A tyrosine, set in a β-strand between CDR1 and CDR2 of the docked nanobody, marked the site on this target, a DUF2835 domain-containing protein from Colwelliaceae. All structures and binding changes described here were computed by structure prediction rather than measured.

Target sequence: MKYYFSLYISREDFMPYYTGRVSTVVTRATNGQRVQFPAMYLRKFMTNSGVKGHFCLETDNNKFISLEKI

Starting nanobody: QVQLVESGGGLVQAGGSLRLSCTASGRTIRTYNVAWFRQAPGKERDRVSAIGTLADDTWYHDSVKGRFTISRDNAKNTVYLQMNSLKPEDTAVYYCAAEPAIKVSPSDDYDYWGQGTQVTVSS

Backbone model:
């Protein structure tokens, strides 16, 4: 299954996820479904401005496959 | 705490247009997902349109696609729903709802809801 969402998170607000204090990201896909995935997969997308972009989460049988910035 | 206030509802003839506004106070909605819902008498509340934290991250229910346009203006802390080619079946109370883009809790409900604005489309 593929889920699409956008994020625009300040560096300060993302810091707990970046440092590992919070291990799971919970968000809402564009189609309205609640999705969650390991926070570690967002860390590489953090910049001086925080996390900003459009993302595609792929899962198989509720298991994480990939997270890509599109 | 975020408070949401809808405005722009009213009575309009079929084929007409209205623009709804959802203005937030308390916090900026720049980092929030926002959705419009509607509820007609005796019916379930339905998700009509949604916008993510980026302005081009939009979704429309099939019944409104091509007629309604959702947009956001972060400087005004406001989300809009432009409703064109209105039909009597669009008659409902319209609510805006908001939630942070990322959450600690896996709650499926939106965190904040407005009180609603009535849209009535006459034939």
């Amino acid at each position: 299954m593929k889920y699409y969402f956008s994020l625009y998170i300040s560096r300060e607000d993302f810091m707990p996820y970046y440092t590992g204090r919070v291990s799971t990201v919970v968000t809402r896909a564009t189609n309205g479904q609640r999705v969650q995935f390991p926070a570690m997969y967002l860390r590489k997308f953090m910049t001086n401005s925080g996390v900003k972009g459009h993302f595609c989460l792929e899962t198989d049988n509720n298991k994480f496959i990939s997270l890509e910035k599109i | 705490q975020v408070q949401l206030v809808e405005s722009g509802g009213g009575l309009v003839q079929a084929g007409g247009s209205l623009r709804l506004s959802c203005t937030a106070s308390g916090r900026t909605i720049r980092t929030y997902n926002v959705a419009w819902f509607r509820q007609a008498p005796g019916k379930e509340r339905d998700r009509v349109s949604a916008i993510g934290t980026l302005a081009d991250d939009t979704w429309y229910h099939d019944s409104v696609k091509g007629r309604f346009t959702i947009s956001r203006d972060n400087a005004k802390n406001t989300v809009y729903l432009q409703m064109n080619s209105l039909k009597p079946e669009d008659t409902a109370v319209y609510y805006c709802a908001a939630e942070p883009a990322i959450k600690v809790s896996p709650s499926d409900d939106y965190d904040y809801w407005g009180q609603g604005t009535q849209v009535t489309v006459s034939s």

Residues were numbered sequentially along each chain, without an antibody numbering scheme. At the outset, CDR2 lay along target S6 and that tyrosine, Y8, while CDR3 ran past target V26, R28 and R34.

## D108S in CDR3

The D108S mutant was set against the starting design, and its predicted binding was indistinguishable. Serine gave up the salt bridge to target R28 but kept the backbone hydrogen bond, suggesting that the charge was dispensable. The starting design remained the running best.

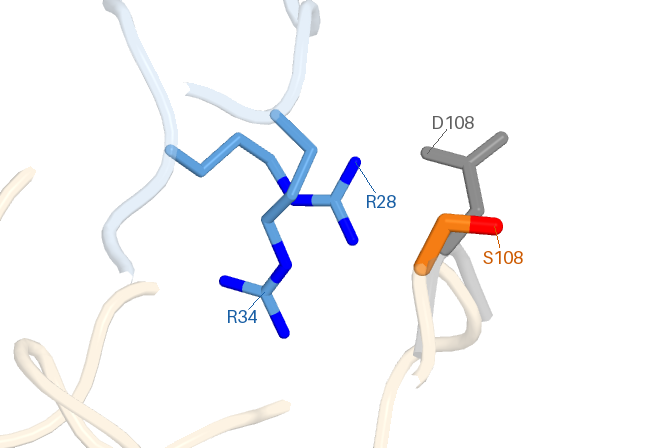
D108S near target R28 and R34, with the old side chain gray, the new one orange and target residues blue. Each close-up shows one of several predicted models, with close polar atoms joined by dashes; the text counts only contacts that most of the models share.

## S107W in CDR3

The predicted effect of S107W on binding was unfavorable. Both residues hydrogen-bonded to target R34 through the backbone, and the large indole added no contact. The contacts did not explain the loss.

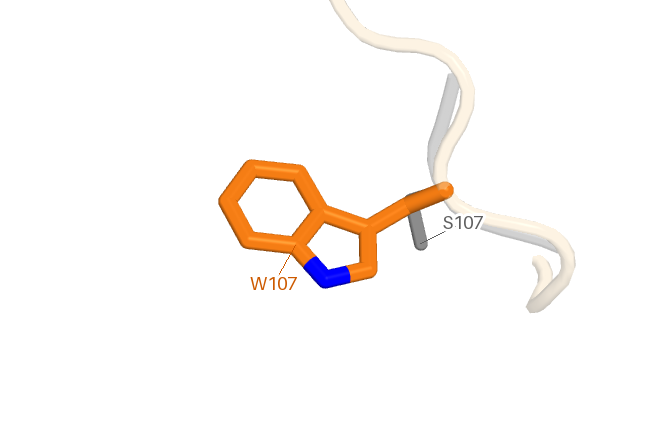
S107W, with no target residue close enough to be drawn.

## I102S and P106K in CDR3

With I102S and P106K in the binder, predicted affinity fell sharply, and no reliable pose emerged. The isoleucine had packed against target I9, Y17 and V25, while the proline had only grazed target V26 and R34. Lost hydrophobic packing or a lysine near the arginine could have been responsible.

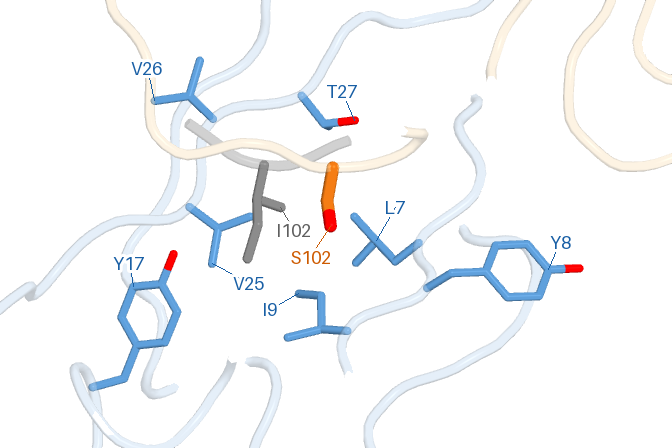
I102S among target L7, I9, Y17 and V25.

## T31E in CDR1

With T31E, modelled binding improved over the running best. Threonine had merely brushed target Y8, whereas glutamate packed against target I9 and D13 and hydrogen-bonded to the backbone and side chain of target S10. These bonds apparently outweighed the like charge of D13. Binder I102 also gained packing on target L7, and this mutant became the running best.

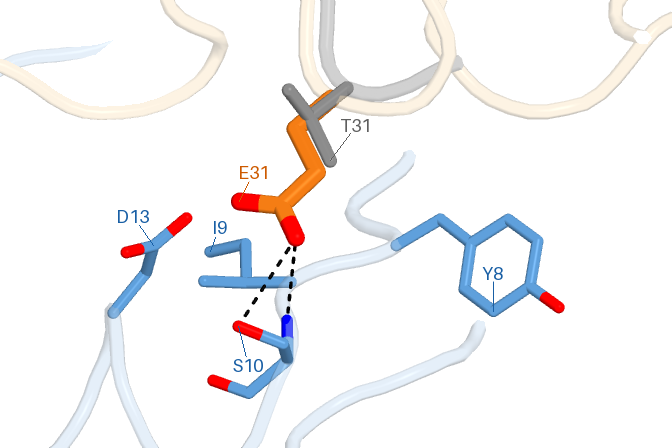
T31E beside target Y8, I9, S10 and D13.

## V104G in CDR3

V104G was expected to leave the complex about as strong as before. Valine's packing on target V22 gave way to a backbone hydrogen bond with target Y17, and binder T53 lost a bond to target S6. The changes may have balanced, and the substitution was not retained.

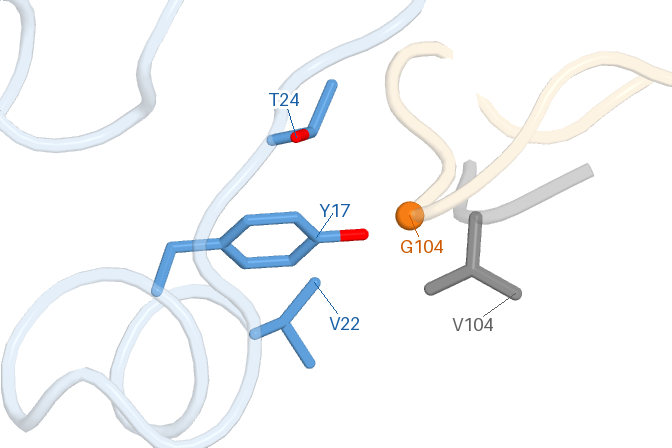
V104G near target Y17, V22 and T24.

## Y110D in CDR3

The computed change in binding for Y110D was a large decrease, with no dependable pose. Tyrosine had both packed against and hydrogen-bonded to target R28. Aspartate offered a complementary charge, but probably lacked the ring's reach and surface.

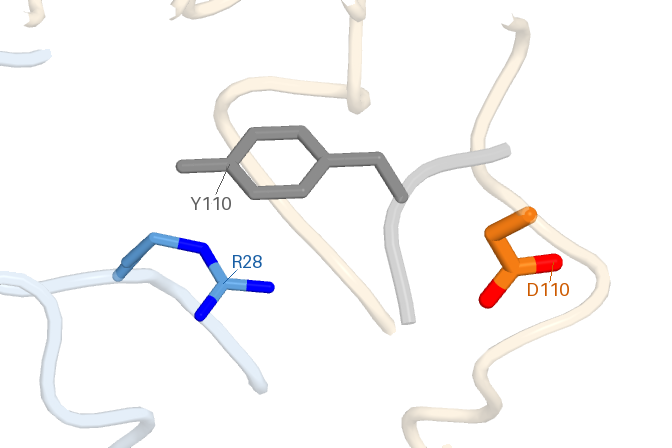
Y110D, laid onto the earlier pose, beside target R28.

## T53I in CDR2 and D108Y in CDR3

The mutant carrying T53I and D108Y proved far inferior to the running best in predicted binding. Isoleucine still packed on target Y8 but lacked threonine's hydroxyl, losing hydrogen bonds along target S6 to Y8. Tyrosine forfeited salt bridges to target R28 and R34, and binder E31 lost its hold on target I9 and S10. The earlier tolerance of D108S cast suspicion on T53I, although tyrosine's bulk could also have mattered.

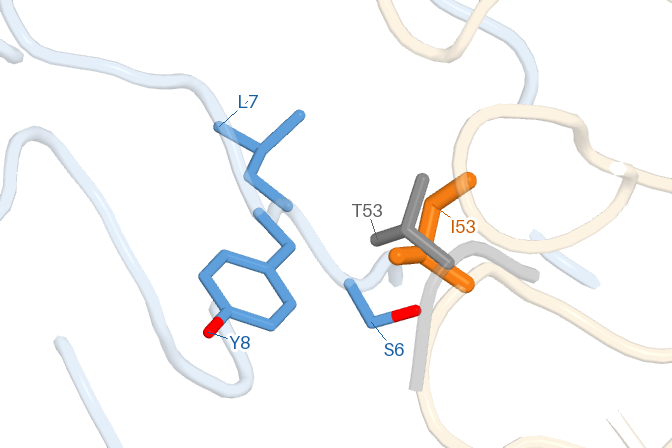
T53I against target S6, L7 and Y8.

## S105V in CDR3

S105V had essentially no effect on predicted binding. Serine had lain at the fringe of target V26 and R34, and valine found no lasting contact. Binder P106 gained packing on target V26 as binder V104 lost it on target V22, perhaps an even exchange.

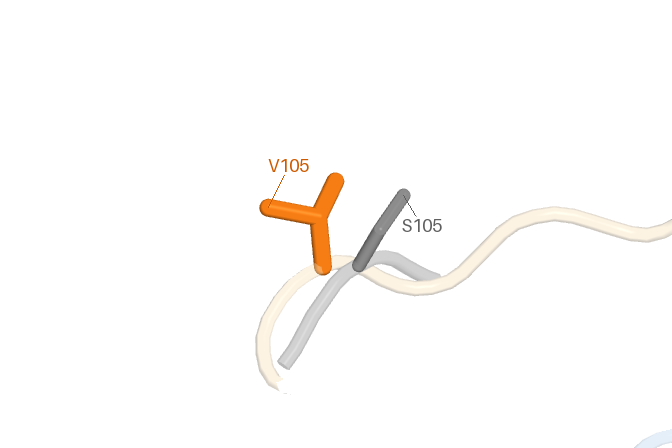
S105V, with no target residue near enough to be shown.

## A101F in CDR3

When A101F was introduced, predicted affinity dropped steeply, and the binder could not be placed with confidence. Alanine's backbone had hydrogen-bonded to target T27. So close an approach probably left no room for a phenyl ring.

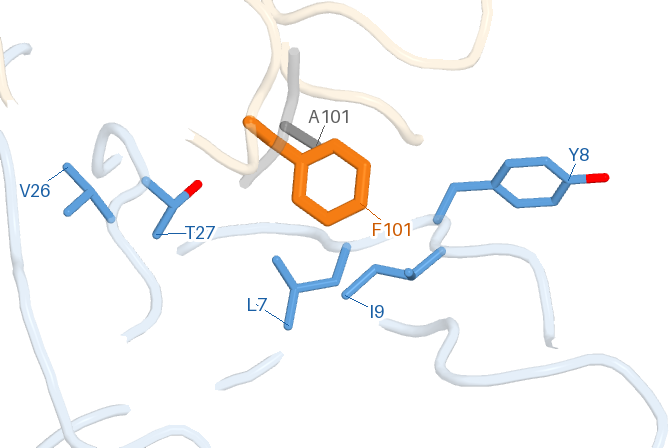
A101F amid target L7, Y8, I9, V26 and T27.

## G52Y in CDR2 and E99R in CDR3

With G52Y and E99R, modelled binding deteriorated greatly, and the pose became uncertain. Glycine had lain just within reach of target S6, and glutamate had formed a salt bridge with target R28. Crowding by tyrosine and repulsion between arginines were both plausible, but could not be separated.

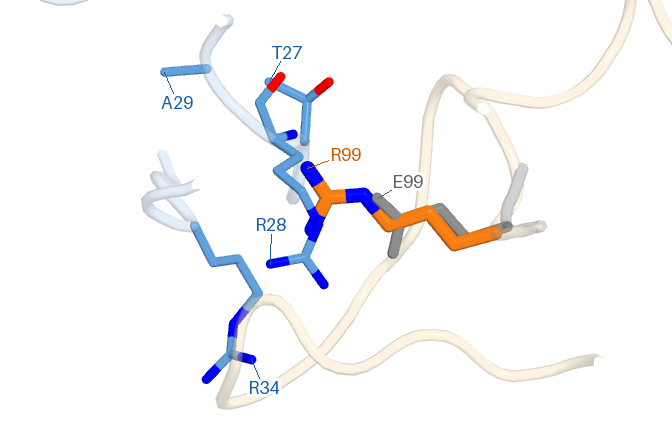
E99R, overlaid on the earlier pose, near target R28 and R34.

## L54T in CDR2

L54T was expected to weaken the complex severely. Leucine had packed across target S6, Y8, K52, G53 and H54, whereas the shorter threonine kept only S6, probably leaving the patch underfilled. Binder E31 also lost target I9 and S10, and new contacts with target Y8 and T30 did not compensate.

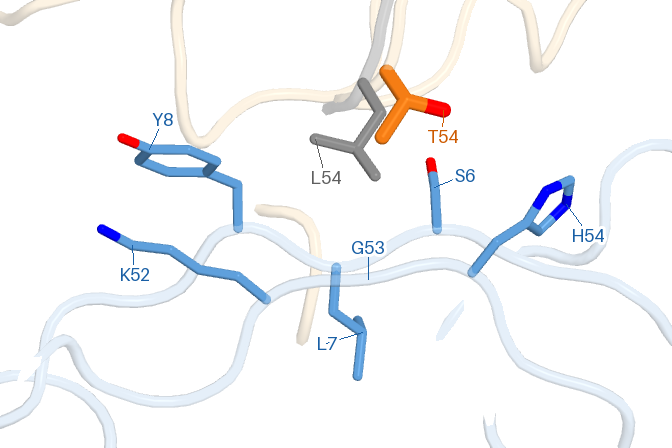
L54T facing target S6, Y8, K52, G53 and H54.

## L54Y in CDR2

For L54Y, computed binding showed a large decrease. Tyrosine kept target S6, K52 and G53 but missed Y8 and H54, and binder E31 again lost target I9 and S10. With both a smaller and a larger polar residue disfavored, the patch appeared to suit leucine's shape and nonpolar character.

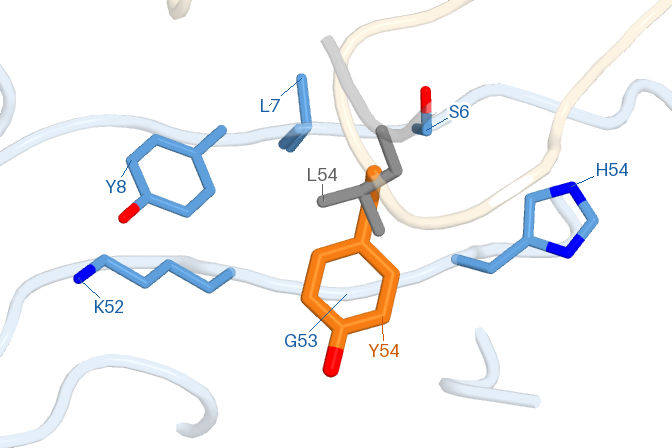
L54Y facing target S6, Y8, K52, G53 and H54.

## K103L in CDR3

Compared with the running best, K103L was inferior in predicted binding. Leucine preserved the backbone pairing with target V26 and added packing on target V26, T27 and R34. However, binder I102 lost target L7 and binder V104 lost target V22, so the gain may have come at the expense of the loop's seating.

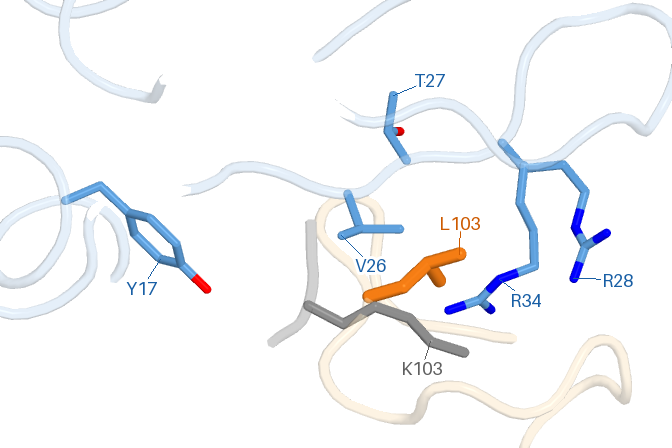
K103L near target V26, T27 and R34.

## D56E in CDR2

The modelled effect of D56E on binding was unfavorable. Glutamate kept the hydrogen bond to target H54 and added packing there, but binder E31 exchanged target I9 and S10 for Y8. The extra methylene may have nudged the binder out of position.

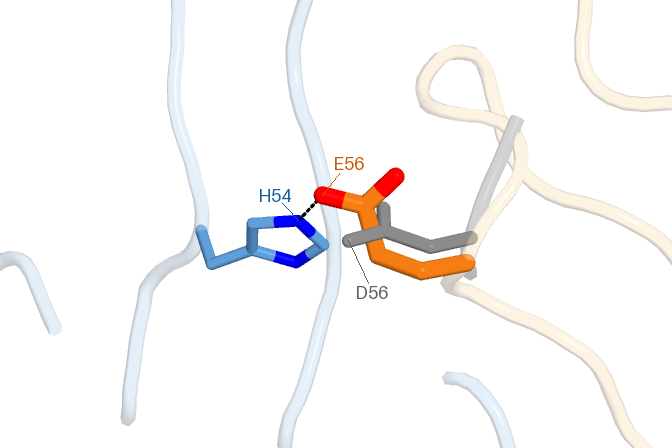
D56E beside target H54.

## S107R in CDR3

With S107R in the binder, predicted affinity held. The backbone hydrogen bond to target R34 persisted, and the side chain added nothing. Bulk alone therefore seemed not to explain the tryptophan result, since a long, flexible residue was tolerated.

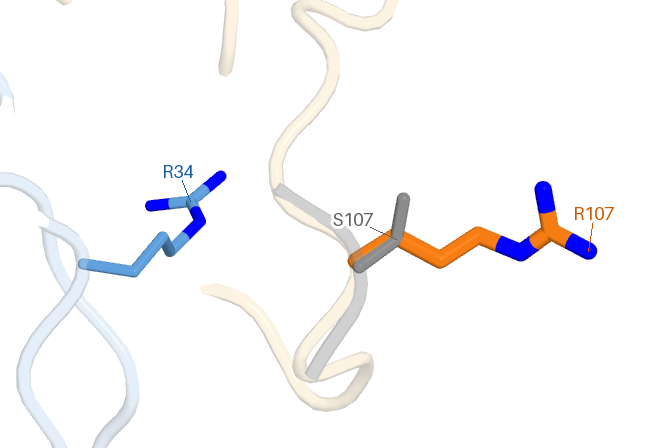
S107R beside target R34.

## R30W in CDR1 and P106W in CDR3

With R30W and P106W, computed binding declined from the running best. The first tryptophan only skimmed target Y8, where arginine had packed. The second packed on target R34, which proline had hardly reached, while binder I102 lost target L7. Neither substitution could be blamed alone.

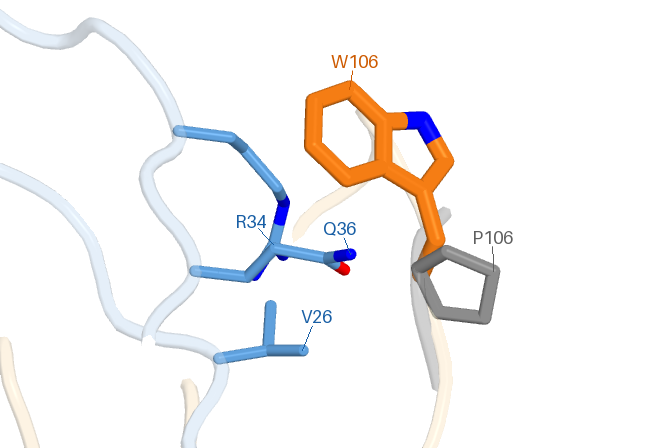
P106W near target V26, R34 and Q36.

## D57N in CDR2 and V104G in CDR3

Together, D57N and V104G were expected to strengthen the complex, and the pose shifted. Aspartate had hydrogen-bonded to target S6 and T30; asparagine bonded to target T27 and the backbones of target S6 and R28. Glycine traded packing on target V22 for a backbone bond to target S23. Binder N33 gained a bond to the target V26 backbone, while binder T53 lost bonds to target S6.

V104G alone had been neutral, which implicated D57N, perhaps because an amide can donate hydrogen bonds as well as accept them. The two might still have cooperated, and both were carried into the new running best.

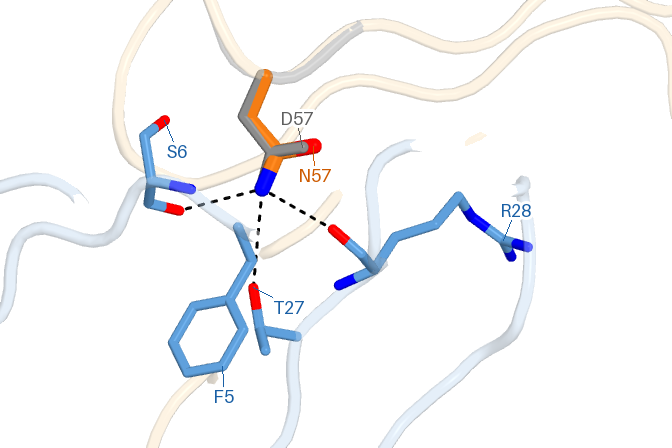
D57N, with the old binder laid onto the new pose, near target S6, T27 and R28.

## E31S in CDR1

The computed change in binding for E31S was an increase. In the shifted pose, glutamate had pressed against the like-charged target D13 without bonding to target S10. Serine hydrogen-bonded to both, and binder R27 gained a salt bridge with target D13, although some contacts around CDR2 were lost. Relief of repulsion and renewed bonding to S10 probably explained the gain, and the mutant became the running best.

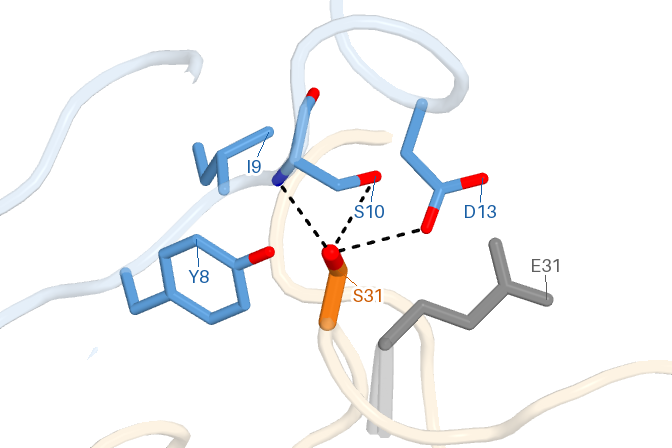
E31S beside target Y8, I9, S10 and D13.

## I102N in CDR3

Set against the running best, I102N was far inferior in predicted binding and yielded no trustworthy pose. Isoleucine had nestled among target I9, F14, V22 and A39, nonpolar surroundings poorly suited to an amide. The result suggested that I102S could have sufficed for the earlier double mutant's decline.

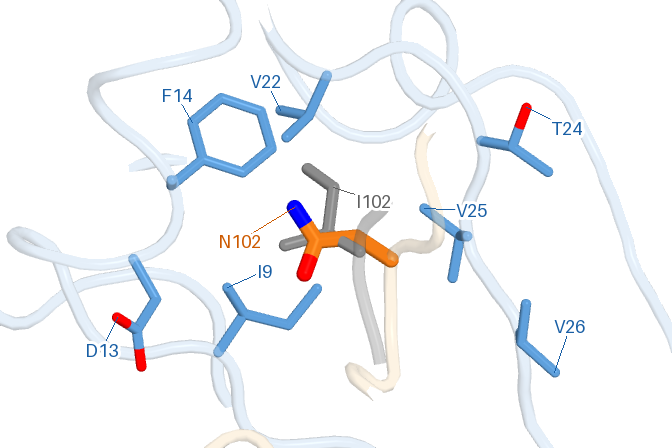
I102N, placed on the earlier pose, among target I9, F14, V22 and V25.

## What the predictions favored

The best design overall carried T31S, D57N and V104G. It had a confidently modelled interface and was predicted to bind far better than the starting nanobody.

Final nanobody: QVQLVESGGGLVQAGGSLRLSCTASGRTIRSYNVAWFRQAPGKERDRVSAIGTLADNTWYHDSVKGRFTISRDNAKNTVYLQMNSLKPEDTAVYYCAAEPAIKGSPSDDYDYWGQGTQVTVSS

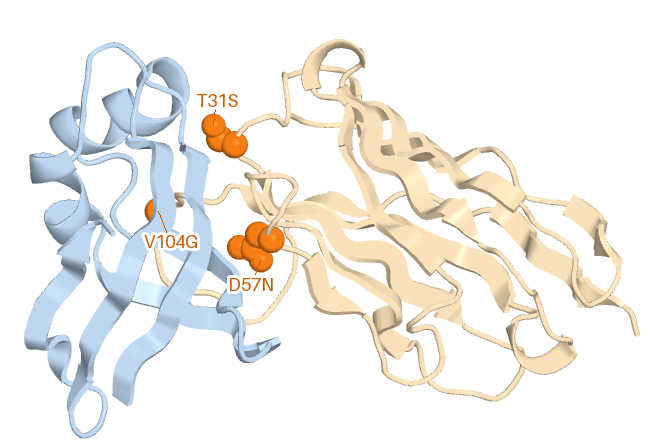
The final complex, with the target pale blue, the binder pale orange and side chains differing from the start as orange spheres.

The predictions favored aliphatic side chains at two binder positions: I102 against target I9, F14, V22 and A39, and L54 against target S6 to Y8 and K52. Beside them, small A101 and the backbones of binder K103 and G104 followed the target from S23 to V26. Compact polar residues suited the rest: binder S31 at target S10 and D13, binder D56 at target H54 and, less certainly, binder N57 and T53 along the target backbone.

The predictions disfavored a polar residue at binder position 102, threonine or tyrosine at 54, phenylalanine at 101, leucine at 103, glutamate at 56, tryptophan at 107 and, in the earlier pose, aspartate at 110. Binder positions 105 and 108 tolerated modest changes. Added contacts were no guarantee of better predicted binding, particularly when the neighboring grip on target S10 or the nonpolar patch loosened.